# An antibody Fv against a DUF4404 family protein

The target is a DUF4404 family protein from Actinomadura geliboluensis.

Target sequence: MVENFNFHGQTTFINRPVDTVIQDFQNTHSALAGQEHLAELLRLVLSSADLPDEDKEEAANVIQGVAVDLDRAEPDQAAAKTKLEMLRTGLAQAADIAGPASTILASILGALGA

Starting Fv, with heavy (HC) and light (LC) chains each numbered sequentially: VH: DVQLQESGPGLVKPSQSLSLTCSVTGYSFTTYLFDNWIRQFPGNKLEWMGYIDDRGTTIYNPSLKNRVSITRDTSKNQFFLKLNSVTAEDTARYYCTRTIGDFDYWGQGTLVTVSA VL: DIVMTQSQKFMSTSVGDRVSITCKASQNILSLLAWYQQKPGQSPKLLIYSASSRQTGVPDRFTGSGSGTDFTLTINNMKSEDLADYFCQQDYSFHRTFGAGTKLELK

Predicted structure:
Amino acid sequence: MVENFNFHGQTTFINRPVDTVIQDFQNTHSALAGQEHLAELLRLVLSSADLPDEDKEEAANVIQGVAVDLDRAEPDQAAAKTKLEMLRTGLAQAADIAGPASTILASILGALGA
Amino acid sequence: DVQLQESGPGLVKPSQSLSLTCSVTGYSFTTYLFDNWIRQFPGNKLEWMGYIDDRGTTIYNPSLKNRVSITRDTSKNQFFLKLNSVTAEDTARYYCTRTIGDFDYWGQGTLVTVSA
Amino acid sequence: DIVMTQSQKFMSTSVGDRVSITCKASQNILSLLAWYQQKPGQSPKLLIYSASSRQTGVPDRFTGSGSGTDFTLTINNMKSEDLADYFCQQDYSFHRTFGAGTKLELK
């Protein structure tokens, strides 16, 4: 049987309580410098009224991917920056969170550009 | 290590335009940054005027939107403020700032007086 | 606009005191709040970002707390070099706004 490839069908964020998702994220990446910014962004995404559930799930997976890229023994900053730029573009469309998302993303991206 | 310095006329007549230059020196990244103008009135009130980001996107204080423009010359590592149709209420100390990540760099500020 | 209110314009204090400066936002701004110190004749200096994170070089006697709408900057063991104006600023909206400031003075 050929499985339909589902990029994130094994993990879902939108069917779990937001506080639980954030706690798990913070526990998983407790040693990562700057993970608090990613956790705040994840909470903002999952709590948005303007993002459809499919977009919340995709953005949450991209945020998790950033954390994974940066939490490697040899951080993959190029991959993380690509994902953060996708978020910067995509989250600008969510009117309720565009402002604060822009602030958080600028903090993360500026730190990596440094 | 990043240093910012404002320059421009200290005295501007009413109804004219105020033009300031911010010169940036020292090591600085050119990506993922925000270049701001902030002014401080007599009595110490601070007002953010706007920024230009690394992509060239400008955002302005709505109360100043029709009078303010911010531009950049990356070849000279400078950014600029133009404020049109000034009145005495525009008398303030004008600061340029650069934000990179969690770091925030300020110039010394330059006093601009609007007087006949 | 998001209005930032610092209810105390002036605070009298003494060296060694614990001082708390408050800031209230007109709406929930999460933890997207900064505290600035401005000494006479100087430009503002960032002390605290993201409500509670100290900027590099800021002594640990400065602490920030709060989230949502109510925020506090606390100075433990006040020193004479801490006499300054203190401003809060929200980074929640594109249109950044500042509180009116709180000036610390000696009794």
């Amino acid at each position: 049987m050929v499985e339909n490839f589902n990029f994130h069908g094994q993990t879902t964020f939108i069917n779990r309580p937001v506080d639980t998702v954030i706690q798990d994220f913070q526990n998983t990446h407790s040693a990562l410098a700057g993970q608090e910014h990613l956790a705040e962004l994840l909470r903002l995404v999952l709590s948005s009224a303007d993002l459809p559930d499919e977009d919340k799930e995709e953005a949450a997976n991209v945020i998790q991917g950033v954390a994974v890229d940066l939490d490697r023994a040899e951080p993959d900053q190029a991959a993380a920056k690509t994902k953060l730029e996708m978020l910067r573009t995509g989250l600008a469309q969510a009117a309720d969170i565009a402002g604060p998302a822009s602030t958080i993303l600028a903090s993360i991206l500026g730190a990596l550009g440094a | 290590d990043v240093q910012l310095q404002e320059s421009g006329p200290g005295l501007v007549k009413p109804s004219q335009s105020l033009s300031l230059t911010c010169s940036v020196t020292g090591y600085s990244f050119t990506t993922y940054l925000f270049d701001n103008w902030i002014r401080q009135f007599p009595g110490n009130k601070l007002e953010w005027m706007g920024y230009i980001d690394d992509r060239g996107t400008t955002i302005y204080n709505p109360s100043l939107k029709n009078r303010v423009s911010i531009t950049r010359d990356t070849s000279k590592n400078q950014f600029f403020l133009k404020l049109n149709s000034v009145t005495a209420e525009d008398t303030a100390r004008y600061y340029c700032t650069r934000t990179i990540g969690d770091f925030d760099y300020w110039g010394q500020g330059t006093l601009v007086t609007v007087s006949a | 606009d998001i209005v930032m209110t610092q209810s105390q314009k002036f605070m009298s204090t003494s060296v060694g005191d614990r001082v708390s400066i408050t800031c209230k936002a007109s709406q929930n701004i999460l933890s997207l709040l900064a505290w600035y110190q401005q000494k006479p004749g100087q430009s503002p200096k960032l002390l605290i970002y993201s409500a509670s994170s100290r900027q590099t070089g800021v002594p640990d006697r400065f602490t920030g707390s709060g989230s949502g709408t109510d925020f506090t900057l606390t100075i433990n063991n006040m020193k004479s070099e801490d006499l300054a104006d203190y401003f809060c600023q929200q980074d929640y909206s594109f249109h950044r706004t500042f509180g009116a400031g709180t000036k610390l003075e000696l009794k």

All structures and outcomes here are computed predictions, untested by experiment.

## The light chain loops and their neighbors

Predicted affinity after LC L30I/D91L stands above that of the starting design. In CDR-L1, L30 only grazes target E40 and L44, whereas I30 rests against both. In CDR-L3, L91 sheds a charge and keeps the backbone hydrogen bond to target T103, which LC L32 now also contacts. Closer packing may explain the gain, though neither substitution is tested alone. This design becomes the baseline, on which new substitutions are made.

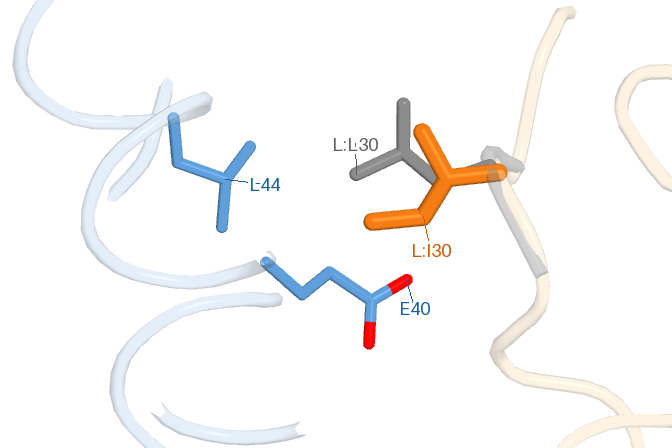
LC L30I beside target E40 and L44, with the old side chain gray, the new one orange and target residues blue. The close-ups each come from a single predicted structure, whose polar contacts are dashed; only those that persist from model to model count as bonds in the text.

Against this baseline, HC G101Q with LC Y92Q is predicted to bind far worse. G101 in CDR-H3 lightly touches target A106, S107 and G110, while Y92 in CDR-L3 lies against target P100. The variant cannot be placed reliably, so crowding at the glycine and loss of the ring contact are only possible explanations.

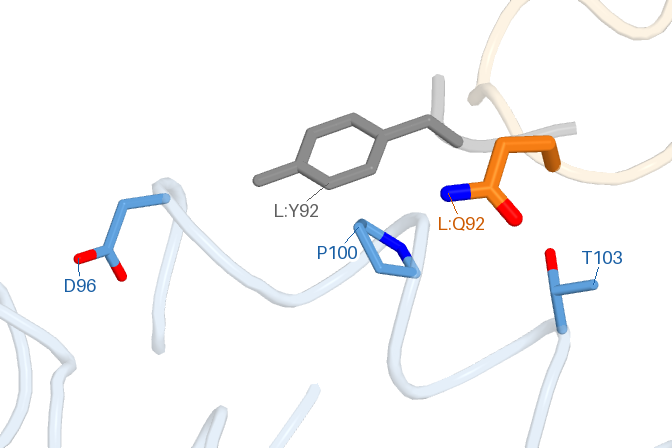
LC Y92Q with target D96, P100 and T103.

The computed effect of LC S50A/Y92V on binding is strongly negative. S50 in CDR-L2 only skims target H37, making Y92 the likelier cause: aromatic rings pack well against proline, and valine offers no such face. The variant's binding mode is too uncertain to confirm this.

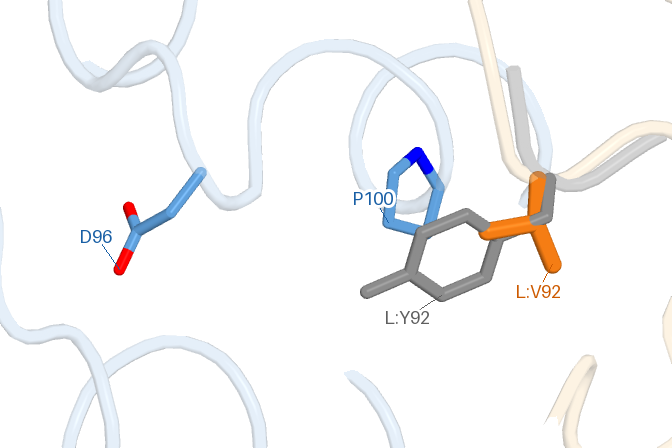
LC Y92V with target D96 and P100.

## The heavy chain loops and their surroundings

Modelled affinity after HC F29D/Y32V exceeds the baseline's. In CDR-H1, F29 lies against target G113 and A114, while D29 merely brushes G113. V32 keeps the tyrosine's contact with target L109 but gives up its hydrogen bond to E85. Meanwhile HC R55 gains hydrogen bonds to target T89 and the E85 backbone, perhaps because the smaller valine makes room. Both substitutions join the baseline.

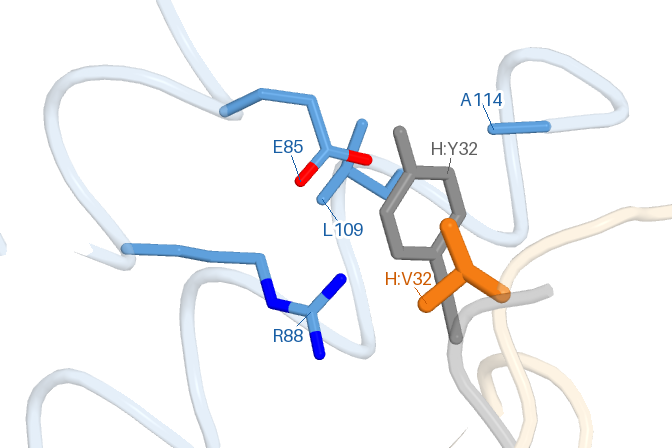
HC Y32V with target E85, R88, L109 and A114.

The HC D54H/D102L design is expected to bind much more weakly than the baseline. In CDR-H2, histidine loses the salt bridge that D54 makes to target R88. In CDR-H3, leucine touches target S107 without the aspartate's hydrogen bond. HC D53 also loses its bridge to R88, HC R55 its bond to the E85 backbone, and HC V32 its contact with L109, suggesting that these interactions support one another.

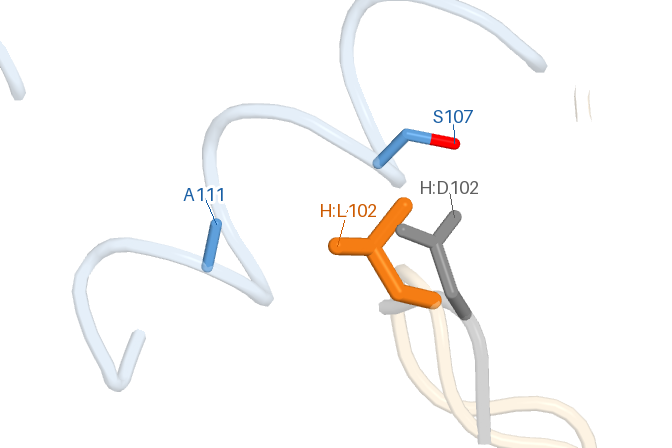
HC D102L with target S107 and A111.

The predicted effect of HC T99M with LC Q55A on binding is roughly neutral. Neither position, in CDR-H3 and CDR-L2 respectively, contacts the target consistently before or after. A hydrogen bond from LC R96 to target T103 disappears at little apparent cost, and the baseline stays.

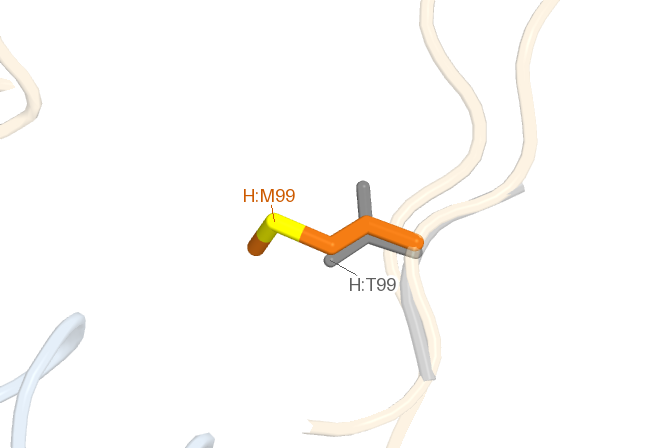
HC T99M, with no target residue near enough to draw.

Computed affinity after HC F34Y with LC Y92V falls far below the baseline's. F34 in CDR-H1 sits against target A106, where an added hydroxyl may fit poorly. However, the LC ring beside target P100 is again missing, and no reliable complex emerges to help separate the two effects.

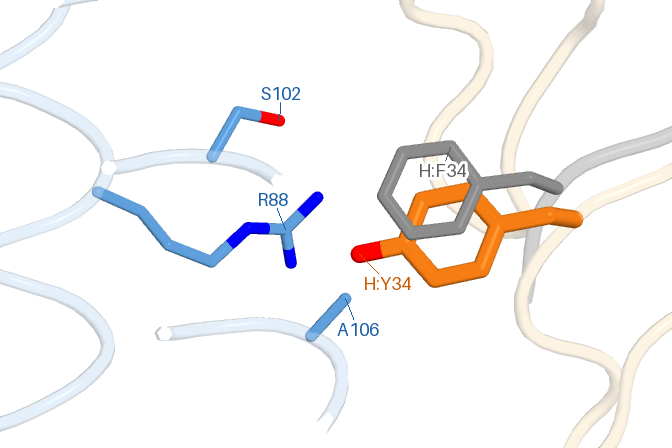
HC F34Y laid onto the baseline pose, with target R88, S102 and A106.

Compared with the baseline, HC G101P/D102L is predicted to bind worse. The proline presses against target A106, and the leucine meets target G110 and A111. The hydrogen bonds from HC D102 to target S107 and from LC R96 to target T103 are lost. Nonpolar contact seems a poor exchange here, although proline may also constrain CDR-H3 unfavorably.

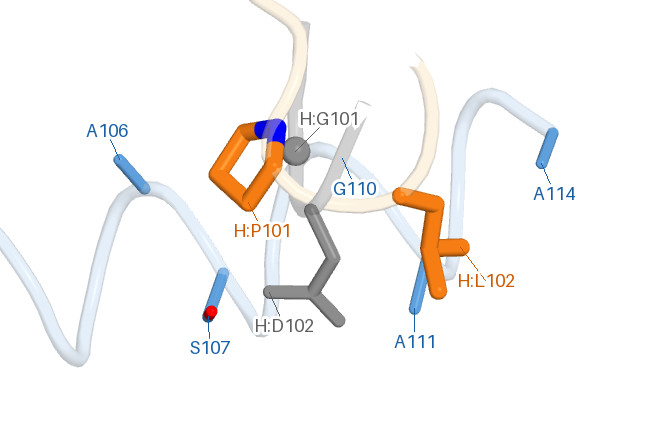
HC G101P/D102L with target A106, S107, G110 and A111.

HC D29T/T31Q has an essentially neutral effect on modelled binding. Position 29 loses its faint contact with target G113, while position 31, previously without a steady partner, now grazes G113 and A114. This edge of CDR-H1 appears tolerant, but neither substitution is kept.

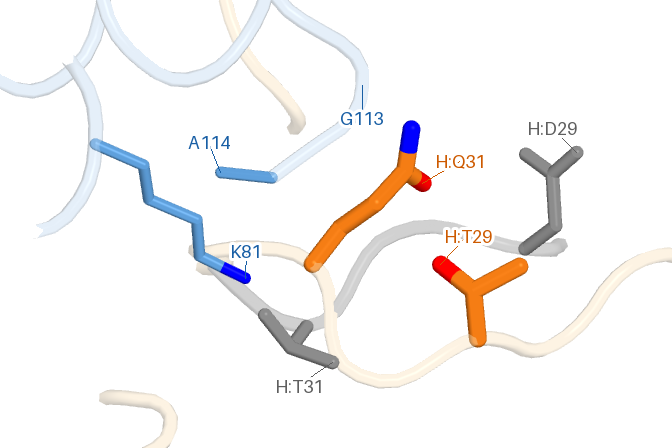
HC D29T/T31Q with target K81, G113 and A114.

Expected affinity after HC F34I/Y51K stands far below that of the baseline. The design removes one aromatic ring against target A106 and another, in CDR-H2, just reaching target S102. Lost packing or a poorly accommodated lysine charge could be responsible, but the variant has no trustworthy placement to inspect.

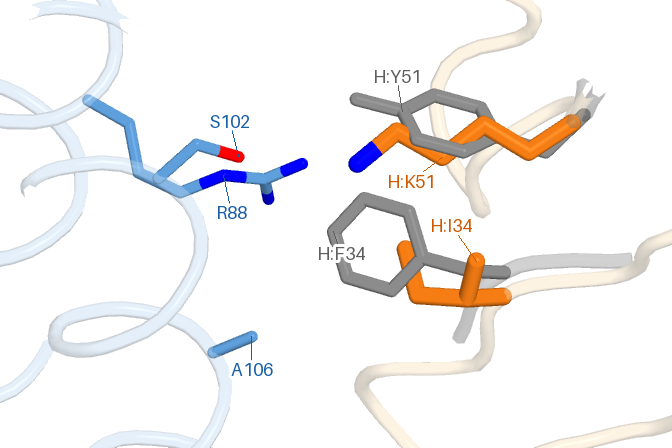
HC F34I/Y51K laid onto the baseline pose, with target R88, S102 and A106.

The HC V32T/R55L variant is computed to bind less well than the baseline. Threonine, shaped much like valine, keeps the contact with target L109. In CDR-H2, L55 still leans on target R88 and avoids pairing two positive charges, but it forfeits arginine's salt bridge to target E85 and hydrogen bonds to T89 and the E85 backbone. Those losses probably outweigh the relief.

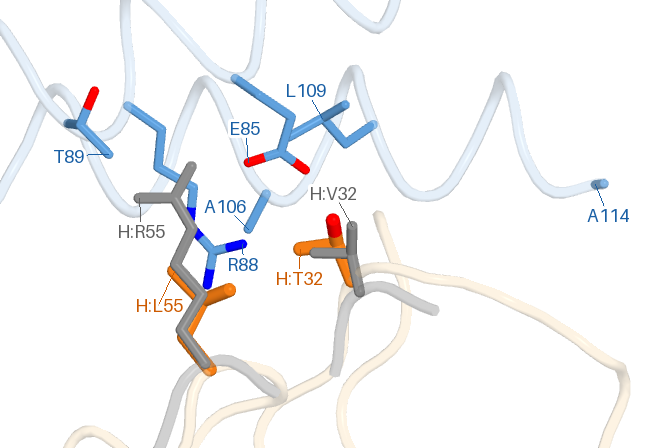
HC V32T/R55L with target E85, R88, T89 and L109.

## Around target P100 and R88

The effect of LC L32F/Y92E on predicted binding is sharply negative. L32 in CDR-L1 nestles against target P100, T103 and I104, where phenylalanine may be too large. Glutamate at LC 92 replaces an aromatic face with a charge. Either could hurt, and the variant's position on the target remains unresolved.

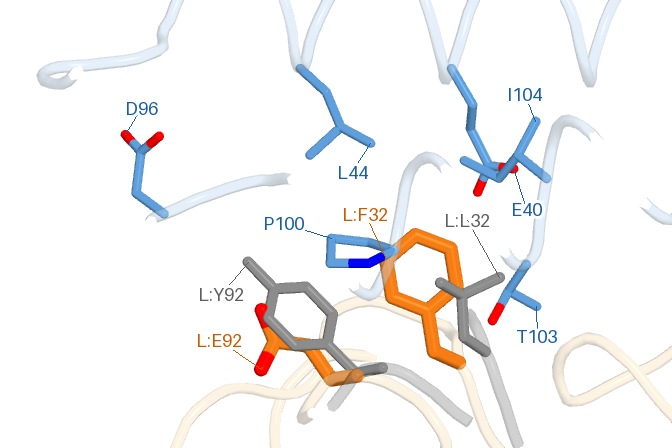
LC L32F/Y92E laid onto the baseline pose, with target D96, P100, T103 and I104.

Predicted affinity after HC T58I with LC F94Q rises above the baseline's. HC 58, in CDR-H2, makes no lasting target contact as either residue. In CDR-L3, F94 covers target A98, G99 and S102, whereas Q94 only brushes G99, and LC R96 loses its hydrogen bond to target T103. The contacts do not explain this improvement. Both substitutions enter the baseline.

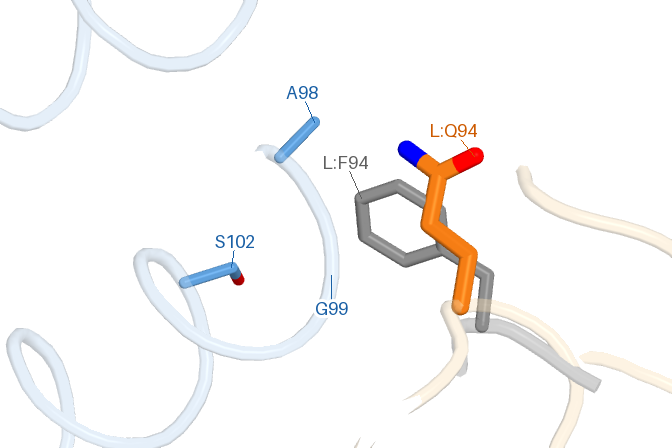
LC F94Q with target A98, G99 and S102.

Set against this baseline, HC D53G with LC Y92R is modelled as binding far worse. Glycine removes a CDR-H2 salt bridge to target R88. In place of tyrosine's contact with target P100, R92 forms a salt bridge to target E40, though close to the like charge of R43. The Fv docks differently, so the new bridge belongs to a rearranged interface.

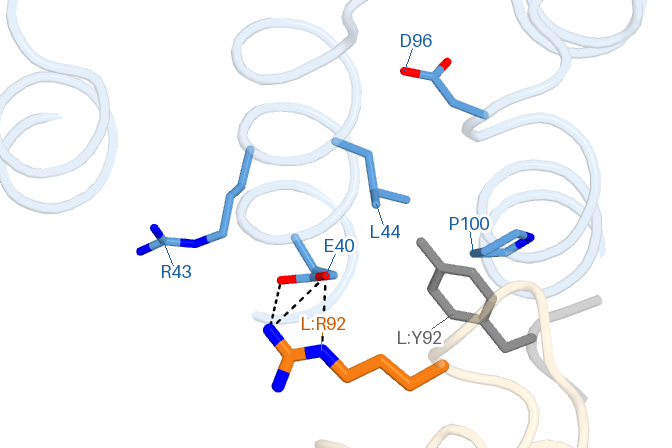
LC Y92R with target E40, R43 and P100.

HC Y51N with LC Y92K has a large negative effect on computed binding. The original tyrosines touch target S102 lightly and P100 more firmly, and the variant finds no dependable pose. Lysine's flexible, charged chain is probably another poor replacement for the ring, though the asparagine may contribute.

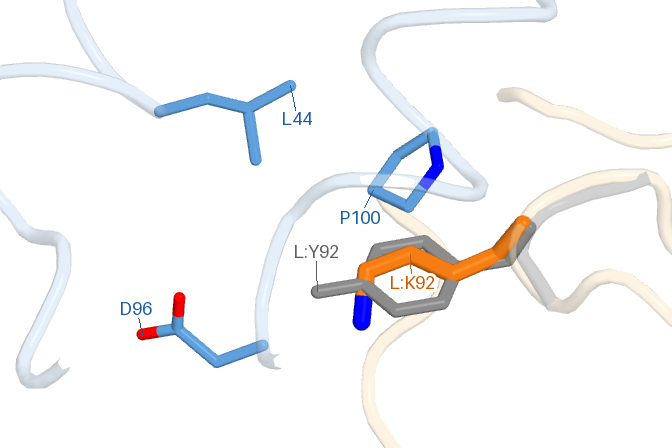
LC Y92K laid onto the baseline pose, with target L44, D96 and P100.

Modelled affinity after HC F34L/D53W lies far below the baseline's. L34 still meets target A106, and W53 spreads across target R88, S102 and A106 but cannot form aspartate's salt bridge. HC R55 loses its packing with R88 and its bond to the E85 backbone, and HC V32 loses contact with A106. Although LC R96 regains its bond to target T103, the bulky tryptophan may disrupt more than it adds.

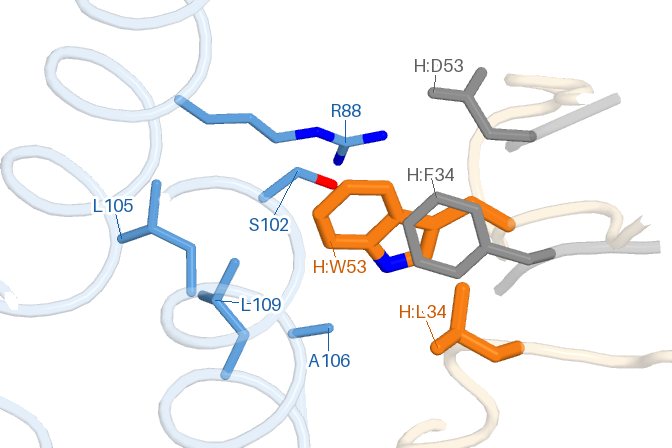
HC F34L/D53W with target R88, S102, A106 and L109.

## The interface as a whole

The best design carries HC F29D/Y32V/T58I and LC L30I/D91L/F94Q. It is predicted to bind far better than the starting Fv, with a confidently modelled interface.

Final sequence: VH: DVQLQESGPGLVKPSQSLSLTCSVTGYSDTTVLFDNWIRQFPGNKLEWMGYIDDRGTIIYNPSLKNRVSITRDTSKNQFFLKLNSVTAEDTARYYCTRTIGDFDYWGQGTLVTVSA VL: DIVMTQSQKFMSTSVGDRVSITCKASQNIISLLAWYQQKPGQSPKLLIYSASSRQTGVPDRFTGSGSGTDFTLTINNMKSEDLADYFCQQLYSQHRTFGAGTKLELK

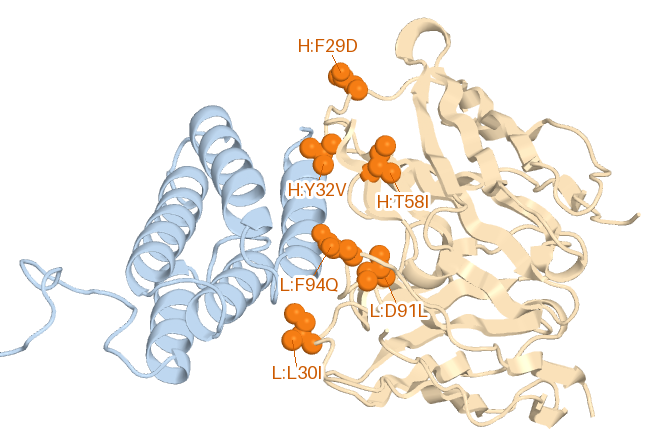
The final complex, with the target pale blue, the binder pale orange and side chains that differ from the start as orange spheres.

On the heavy chain, the predictions favor a polar network: aspartates at HC 53 and 54 for target R88, arginine at HC 55 for target E85 and T89, and aspartate at HC 102 for target S107. Beside it, they favor phenylalanine at HC 34 against target A106 and a compact valine at HC 32 against target A106, L109 and A114.

On the light chain, they favor shape-matched packing: isoleucine at LC 30 against target E40 and L44, leucine at LC 32 against target P100, T103 and I104, and tyrosine at LC 92 against P100. Backbone hydrogen bonds link LC 91 with target T103 and HC 31 with target A114.

The predictions argue against replacing LC Y92 or HC F34, or trading the heavy chain's polar partners for hydrophobic bulk. Because every design changes two residues together, each of these single-position preferences remains an inference.